# Designing a binder for malonate decarboxylase acyl carrier protein

Target, malonate decarboxylase acyl carrier protein from Neisseria sp. 3986: MERFSFSMPAAGTARRHAAAGCVASGDLEILLEPAAGGCLHITVMSSVNGGRARWRALFERALSDRAVPAGRVEIHDFGATPGVVRLRLAQIFTEAGV

Starting minibinder: SRLEFQFNMLQKLIKSLKKGGAKKSDIKSVENYLKQYVKAAEKAEAAKEAGDEAEAKKNKEKAREIARKALEEIRKINKALANQ

Folding the sequences together gives this model.
């Protein structure tokens, strides 16, 4: 397992904690924890090594042109495709009241 | 481990539901799922220590299914709270 950490500017807050992705391999588990501050902190624990640049590019493409809430996102990845990652991110932001 | 992550996630979500004013009956329902999760996870760990890989796998899969159901219930409760 490898750990990757990322940060990005935030605009606003989530109303509640949210989680998604509790299925078998080929998916991920994700938790959003609201917190005060100006940043969203993202931690990825992945079963796939060497993916830091790929994850950074994914987050930049998926999140750079939308408001993201201040807080912490924790991701445990079990080989999810970029499409699954995008789906789970959208799901938790909606569920958290962003 | 994955079981530890799911346990911590469920604990944090339950605390968030309480802060959000969820009904006591809804909190109890999710807490019952957490109790079932812990029971299955403990059986999986005991089976692993005993060398019974088939029983360990069975209980790990049970714990994952319980966590999935708990998350679906939490999502329904959060949706109801958002509509208040």
């Amino acid at each position: 397992m490898e750990r990757f950490s990322f940060s990005m500017p935030a605009a606003g807050t989530a109303r509640r904690h949210a989680a998604a992705g509790c299925v078998a391999s080929g998916d991920l588990e994700i938790l959003l924890e609201p917190a005060a501050g100006g940043c969203l902190h993202i931690t990825v624990m992945s079963s796939v090594n060497g993916g830091r640049a790929r994850w950074r590019a994914l987050f930049e493409r998926a999140l750079s042109d939308r408001a993201v809430p201040a807080g912490r996102v924790e991701i445990h990845d079990f080989g999810a495709t970029p499409g699954v990652v995008r789906l789970r991110l959208a799901q938790i932001f909606t569920e958290a009241g962003v | 481990s994955r079981l530890e992550f799911q346990f911590n996630m469920l604990q944090k979500l339950i605390k968030s539901l309480k802060k959000g004013g969820a009904k006591k009956s809804d909190i109890k329902s999710v807490e019952n799922y957490l109790k079932q999760y812990v029971k299955a996870a403990e059986k999986a760990e005991a089976a692993k220590e005993a060398g019974d890989e088939a029983e360990a796998k069975k209980n790990k899969e049970k714990a994952r299914e319980i966590a999935r159901k708990a998350l679906e219930e939490i999502r329904k409760i959060n949706k109801a709270l958002a509509n208040q």

All structures and binding outcomes here are computed, not measured.

## Candidate 1

Would Q6R, S16E and A67G together make the binder better than the reference (the best design so far, initially the starting one)?

Prediction: Probably not; it looks worse. In binder helix 1, Q6 hydrogen-bonds to target E29 and S16 to target H17, while A67 in helix 3 makes no lasting contact. The variant cannot be placed reliably, and no single mutation can be blamed.

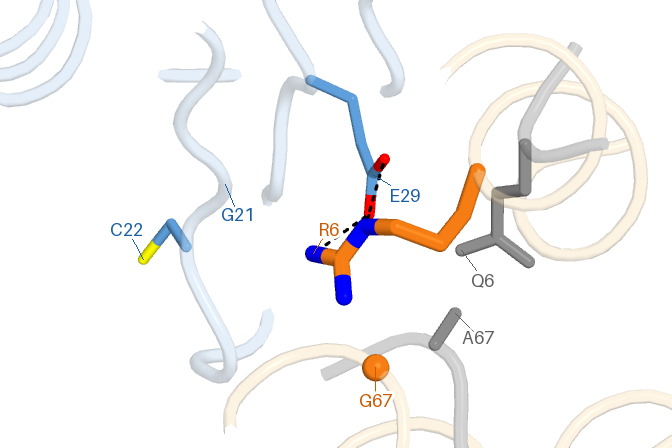
Q6R and A67G near target G21, C22 and E29, with old side chains gray, new ones orange and target residues blue. Here and below, any dashes link polar atoms that lie close in one sampled model; the text goes by what most predictions agree on, which may be fewer bonds.

## Candidate 2

True or false: S16H would boost the binder's affinity for the target.

Prediction: False; affinity goes down. Binder S16 lies against target H17 and hydrogen-bonds to it, backbone included. Histidine leaves the binding mode uncertain, perhaps because its ring is too bulky for so close an approach.

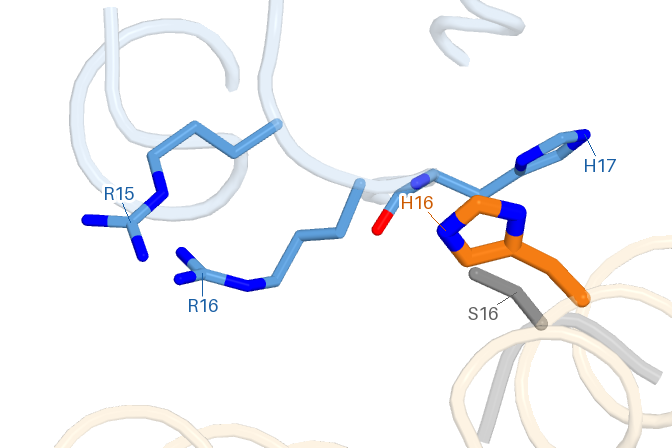
S16H beside target R15, R16 and H17.

## Candidate 3

Does F5N leave binding intact?

Prediction: No, it impairs binding. The F5 ring in binder helix 1 rests on target strand residues E29 and H76. With asparagine the model finds no dependable fit, plausibly because a small polar group cannot cover that surface.

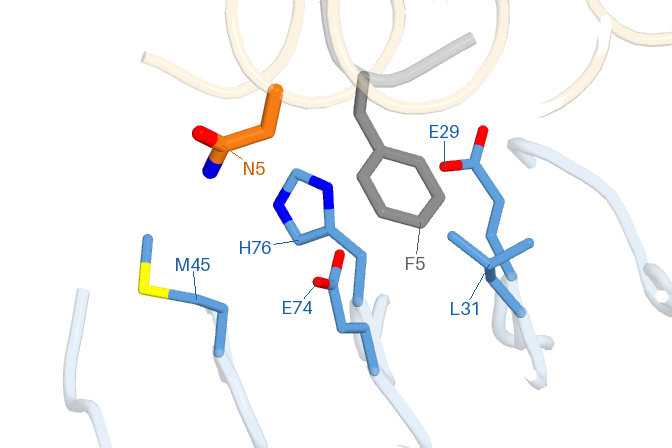
F5N near target E29, E74 and H76.

## Candidate 4

Would a variant with R2Y, L71Y and R75Y be preferred over the reference for engaging the target?

Prediction: No, the reference binds better. Binder R2 forms a salt bridge with target E29. In helix 3, L71 grazes target A19, while R75 hydrogen-bonds to the A19 backbone and touches target E95. The variant's placement is unclear; lost charge or added bulk could be responsible.

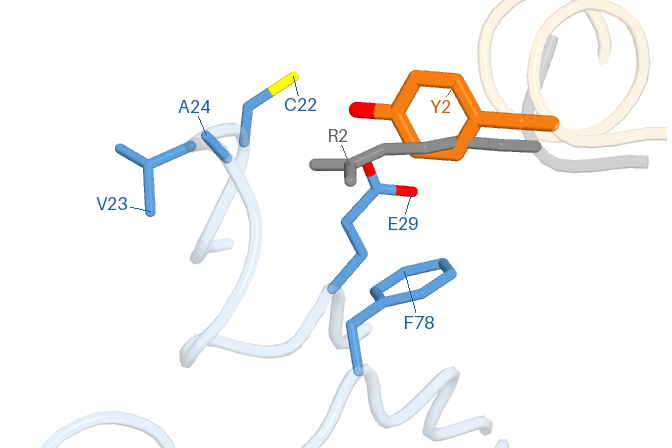
R2Y, overlaid on the reference pose, near target V23, E29 and F78.

## Candidate 5

Would Q6L make the binder better?

Prediction: Probably, yes. Leucine gives up glutamine's hydrogen bond to target E29 but still lies against that residue, and binder F5 gains contact with target E74. The hydrogen bond seems dispensable, and improved packing may explain the gain. Q6L joins the reference.

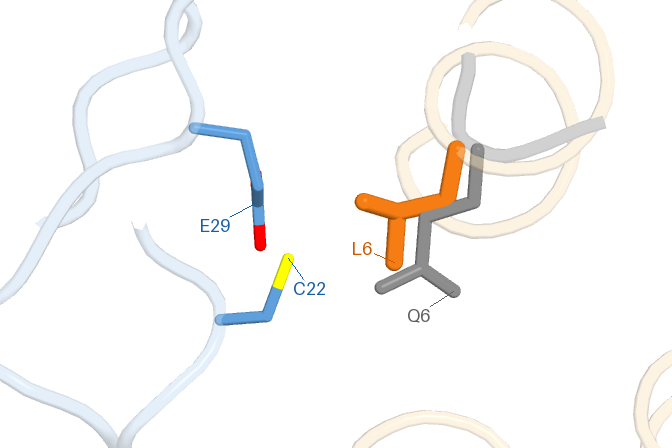
Q6L beside target C22 and E29.

## Candidate 6

True or false: S16K would boost the binder's affinity.

Prediction: False; affinity drops sharply. Serine's hydrogen bond to the backbone of target H17 gives way to an unresolved binding mode. Like histidine, lysine is much larger than serine, suggesting that space here is tight.

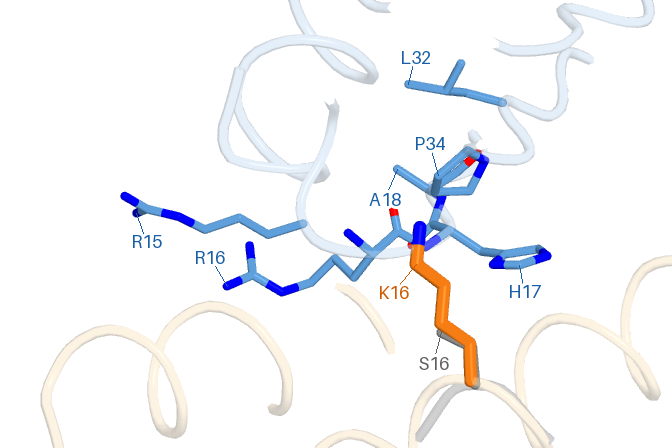
S16K, overlaid on the reference pose, near target R16, H17 and A18.

## Candidate 7

Does K12A leave binding intact?

Prediction: No, it weakens binding. K12 in binder helix 1 makes a salt bridge with target strand residue E33. Alanine has neither the reach nor the charge for this, which probably explains why the variant has no clear placement.

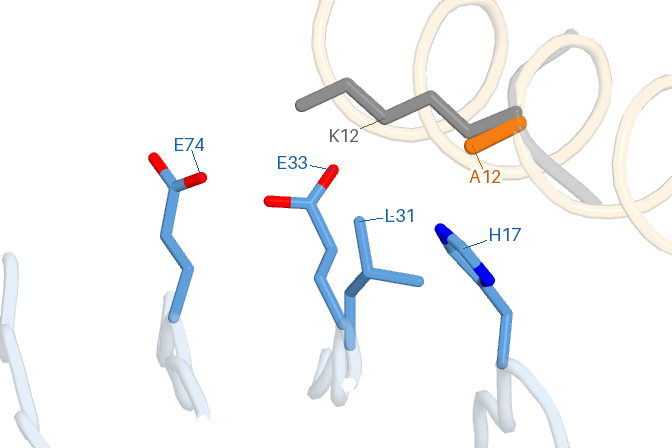
K12A near target H17, L31 and E33.

## Candidate 8

Would the R68L variant be preferred over the reference?

Prediction: No, the reference binds better. R68 in binder helix 3 touches target loop residue V23, whereas leucine touches both C22 and V23. The contacts do not explain the decline, but they show that extra nonpolar contact need not help.

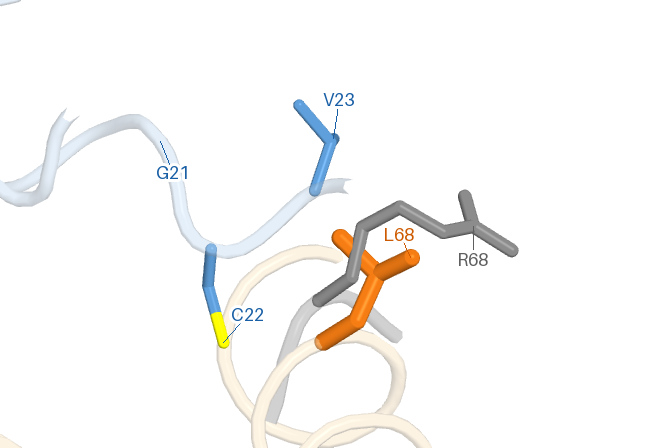
R68L beside target G21, C22 and V23.

## Candidate 9

Would R2M make the binder better?

Prediction: Probably not; it looks far worse. Binder R2 pairs with target E29 and leans on target F78. Methionine is also long but is uncharged, and the model cannot settle on a pose, so the salt bridge likely matters.

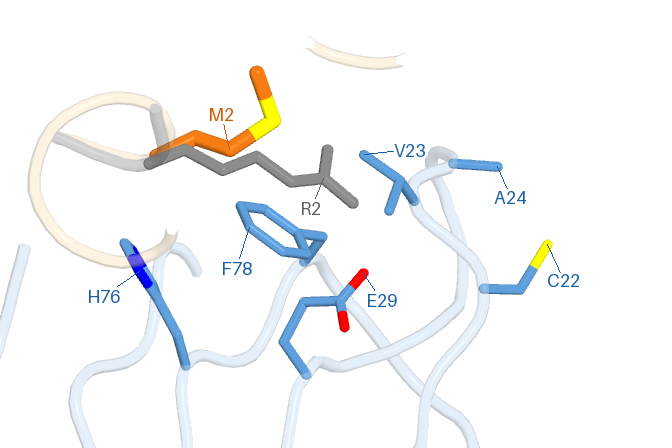
R2M near target V23, E29 and F78.

## Candidate 10

True or false: K12E would boost the binder's affinity.

Prediction: False; affinity falls steeply. An acid replaces the lysine paired with target E33, and the binding mode becomes uncertain. Repulsion between like charges would explain why this costs more than alanine does.

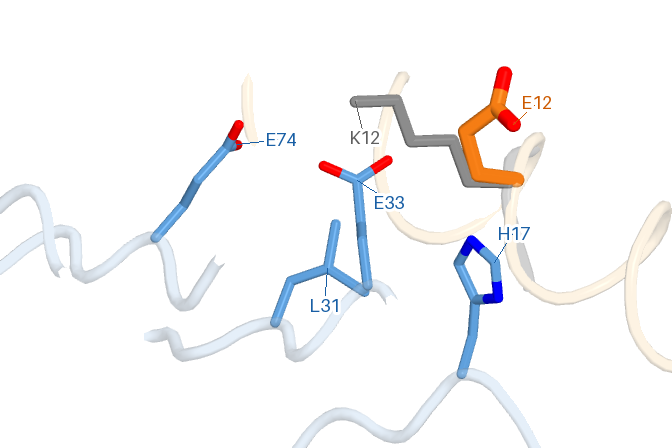
K12E, overlaid on the reference pose, near target L31 and E33.

## Candidate 11

Does L71A leave binding intact?

Prediction: No, it impairs binding. Binder L71 only brushes target A19, and alanine keeps no consistent contact at all. Leucine may fill space at the interface or support the binder's own fold.

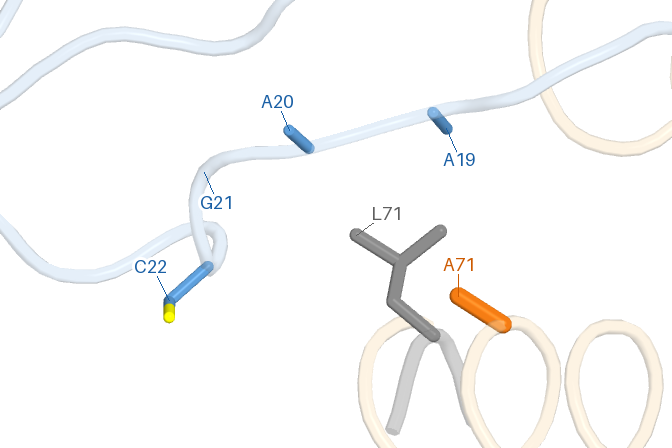
L71A near target A19, A20 and C22.

## Candidate 12

Would the L71E variant be preferred over the reference?

Prediction: No, the reference binds far better. Leucine's light touch on target A19 gives way to a complex that cannot be modelled reliably. Putting a charge by this nonpolar residue is probably costlier than merely shortening the side chain.

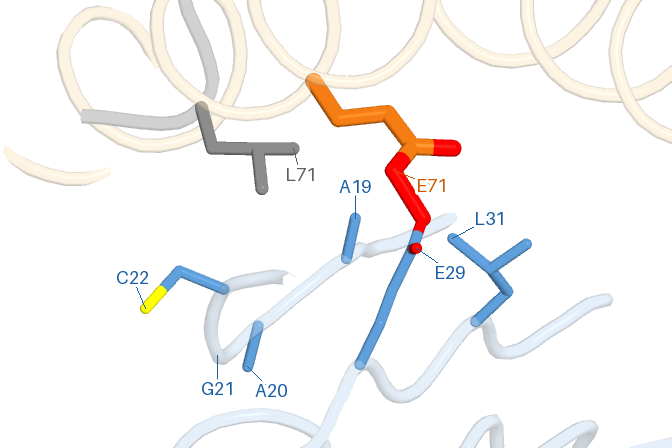
L71E near target A19, A20 and E29.

## Candidate 13

Would R2E, F5R and L6F together make the binder better?

Prediction: Probably not; it looks much worse. All the original residues contact target E29, and no dependable pose remains. Reversing the charge at binder position 2 and removing the F5 ring from target E74 and H76 are both plausible causes, though neither is isolated.

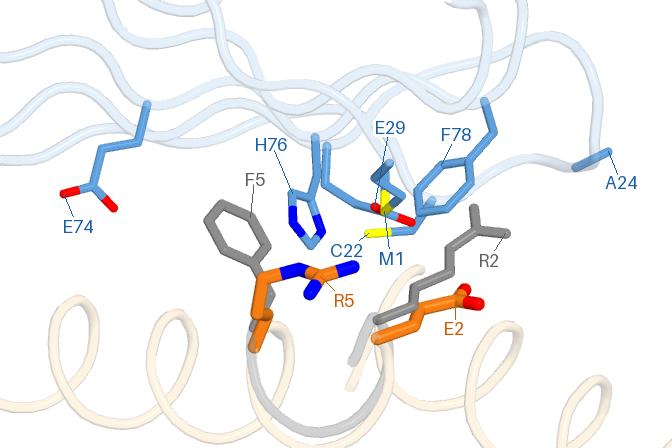
R2E and F5R, overlaid on the reference pose, near target E29, E74, H76 and F78.

## Candidate 14

True or false: N78S would boost the binder's affinity.

Prediction: False; affinity goes down greatly. N78 in binder helix 3 rests against target loop residue R16. Serine leaves the placement in doubt and may be too short, although that contact alone hardly explains so large a loss.

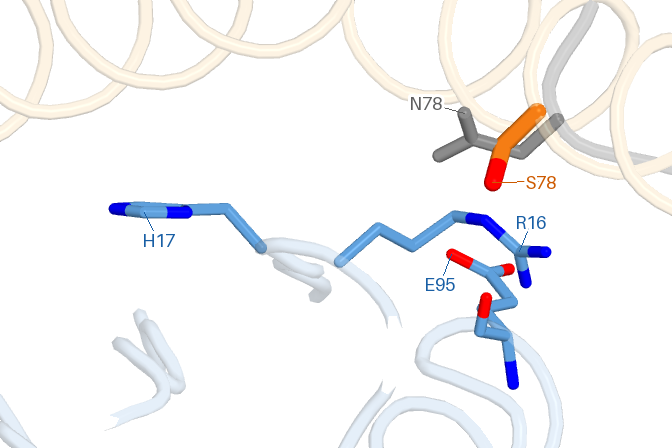
N78S, overlaid on the reference pose, near target R16, H17 and E95.

## Candidate 15

Does A82D leave binding intact?

Prediction: Yes, and it improves it greatly. Near the end of binder helix 3, alanine only skims target R16, whereas aspartate forms salt bridges with R15 and R16. Matching this positive loop with a negative charge likely drives the gain. Elsewhere, binder R64 gains a hydrogen bond to the backbone of target C22, and binder R68 leaves target V23. A82D is carried forward.

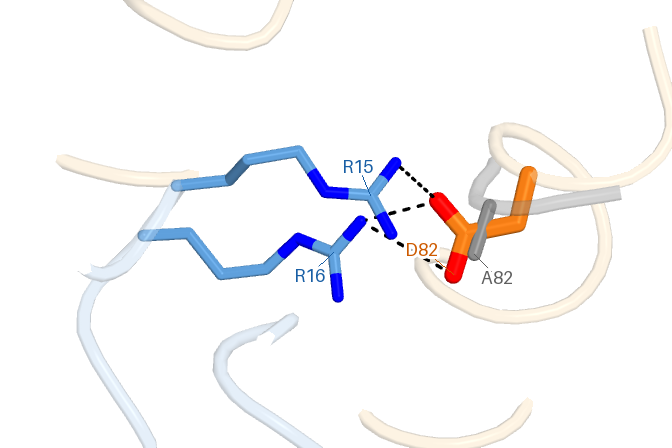
A82D beside target R15 and R16.

## Candidate 16

Would the N8G variant be preferred over the reference?

Prediction: No; the two bind about equally. Neither side chain at position 8 of binder helix 1 consistently meets the target. Binder N78 gains a hydrogen bond to target E95 without evident benefit, and the reference keeps N8.

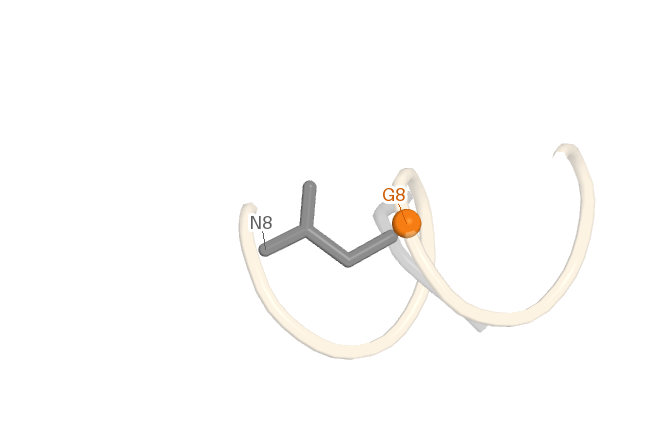
N8G, with no target residue close enough to draw.

## Candidate 17

Would S1D, N78P and D82L together make the binder better?

Prediction: Probably not; it looks far worse. Binder S1 only grazes target H76, but N78 contacts target R16 and D82 pairs with target R15 and R16. The variant has no trustworthy pose. Leucine cannot form salt bridges and proline may distort helix 3, but their effects cannot be separated.

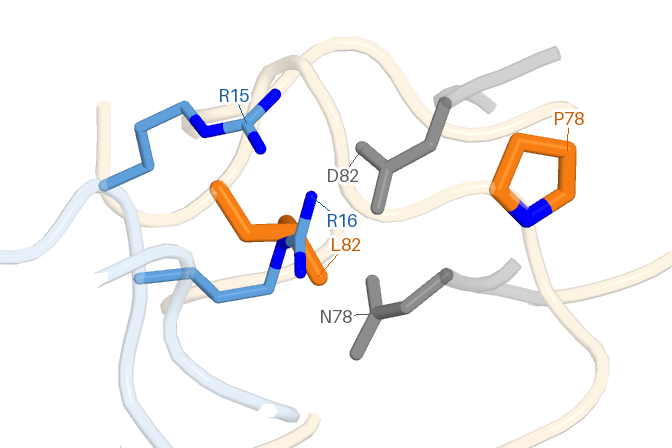
D82L and N78P, overlaid on the reference pose, near target R15 and R16.

## Candidate 18

True or false: F5Y, M9S and K12Q together would boost the binder's affinity.

Prediction: False; affinity plunges. Binder F5 covers target E29, E74 and H76, M9 sits on target A19 and L31, and K12 pairs with target E33. The variant's position is unresolved. Lost nonpolar packing, lost charge or the added hydroxyl on the ring could each contribute.

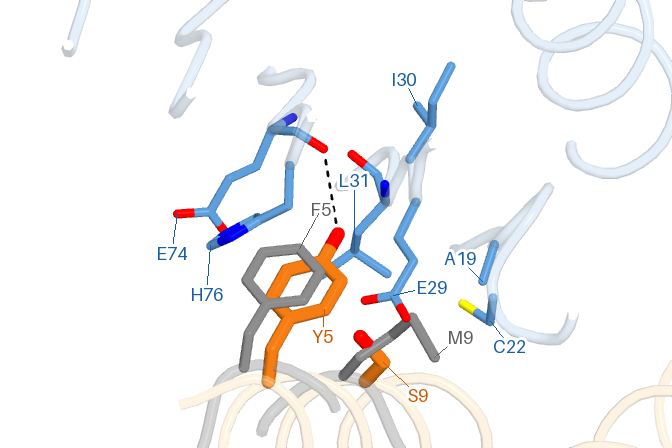
F5Y and M9S near target A19, E29, L31 and H76.

## Candidate 19

Does combining L6R, R68Q and A80K leave binding intact?

Prediction: Yes, and it improves it. Binder R6 keeps leucine's contact with target E29, adds a salt bridge to it and reaches target C22. Q68 touches C22 as R68 did, and position 80 in helix 3 stays clear of the target. Binder R2 shifts its backbone hydrogen bond from target V23 to G26, binder A67 meets C22, and binder M9 leaves target L31.

The new salt bridge is a plausible cause, but no mutation is tested alone. R6 also appears in candidate 1, whose decline may therefore stem from its other mutations. This variant becomes the reference.

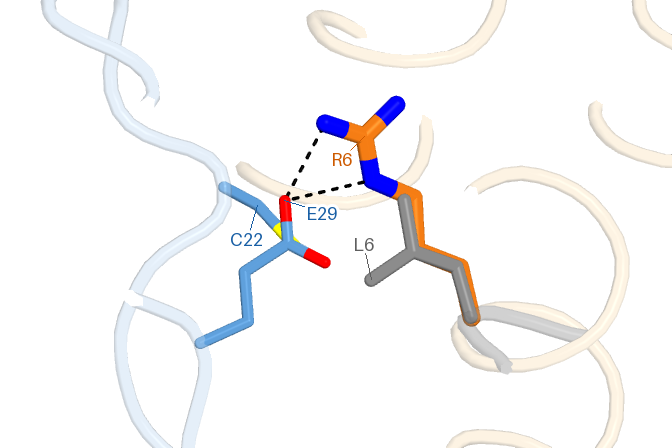
L6R beside target C22 and E29.

## What the target wants from a binder

The best design is candidate 19, which differs from the start by Q6R, R68Q, A80K and A82D and is predicted to bind far better, with a confidently modelled interface.

Final sequence: SRLEFRFNMLQKLIKSLKKGGAKKSDIKSVENYLKQYVKAAEKAEAAKEAGDEAEAKKNKEKAREIAQKALEEIRKINKKLDNQ

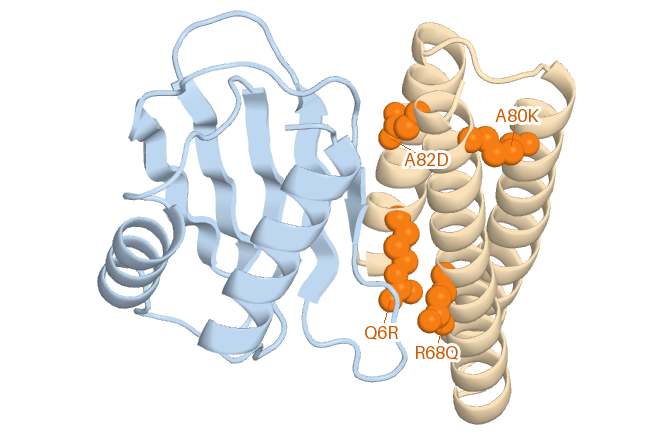
The final complex, with the target pale blue, the binder pale orange and side chains that differ from the start as orange spheres.

The predictions favor complementary charges: binder R2 and K12 facing target E29 and E33, and binder D82 facing target R15 and R16. In the final model, binder R6 also pairs with target E29, and binder R75 with target E95.

Between these, they favor an aromatic F5 over target E29, E74 and H76, a small S16 at the backbone of target H17, a nonpolar L71 against target A20 and C22, and N78 beside target R16. Binder M9 and L13 cover target A19, and R64 holds the loop around target C22, though none of these is tested alone.

They disfavor removing the positive charge at binder positions 2 or 12, enlarging S16, shrinking F5 or N78, shortening or charging L71, and placing leucine at position 68.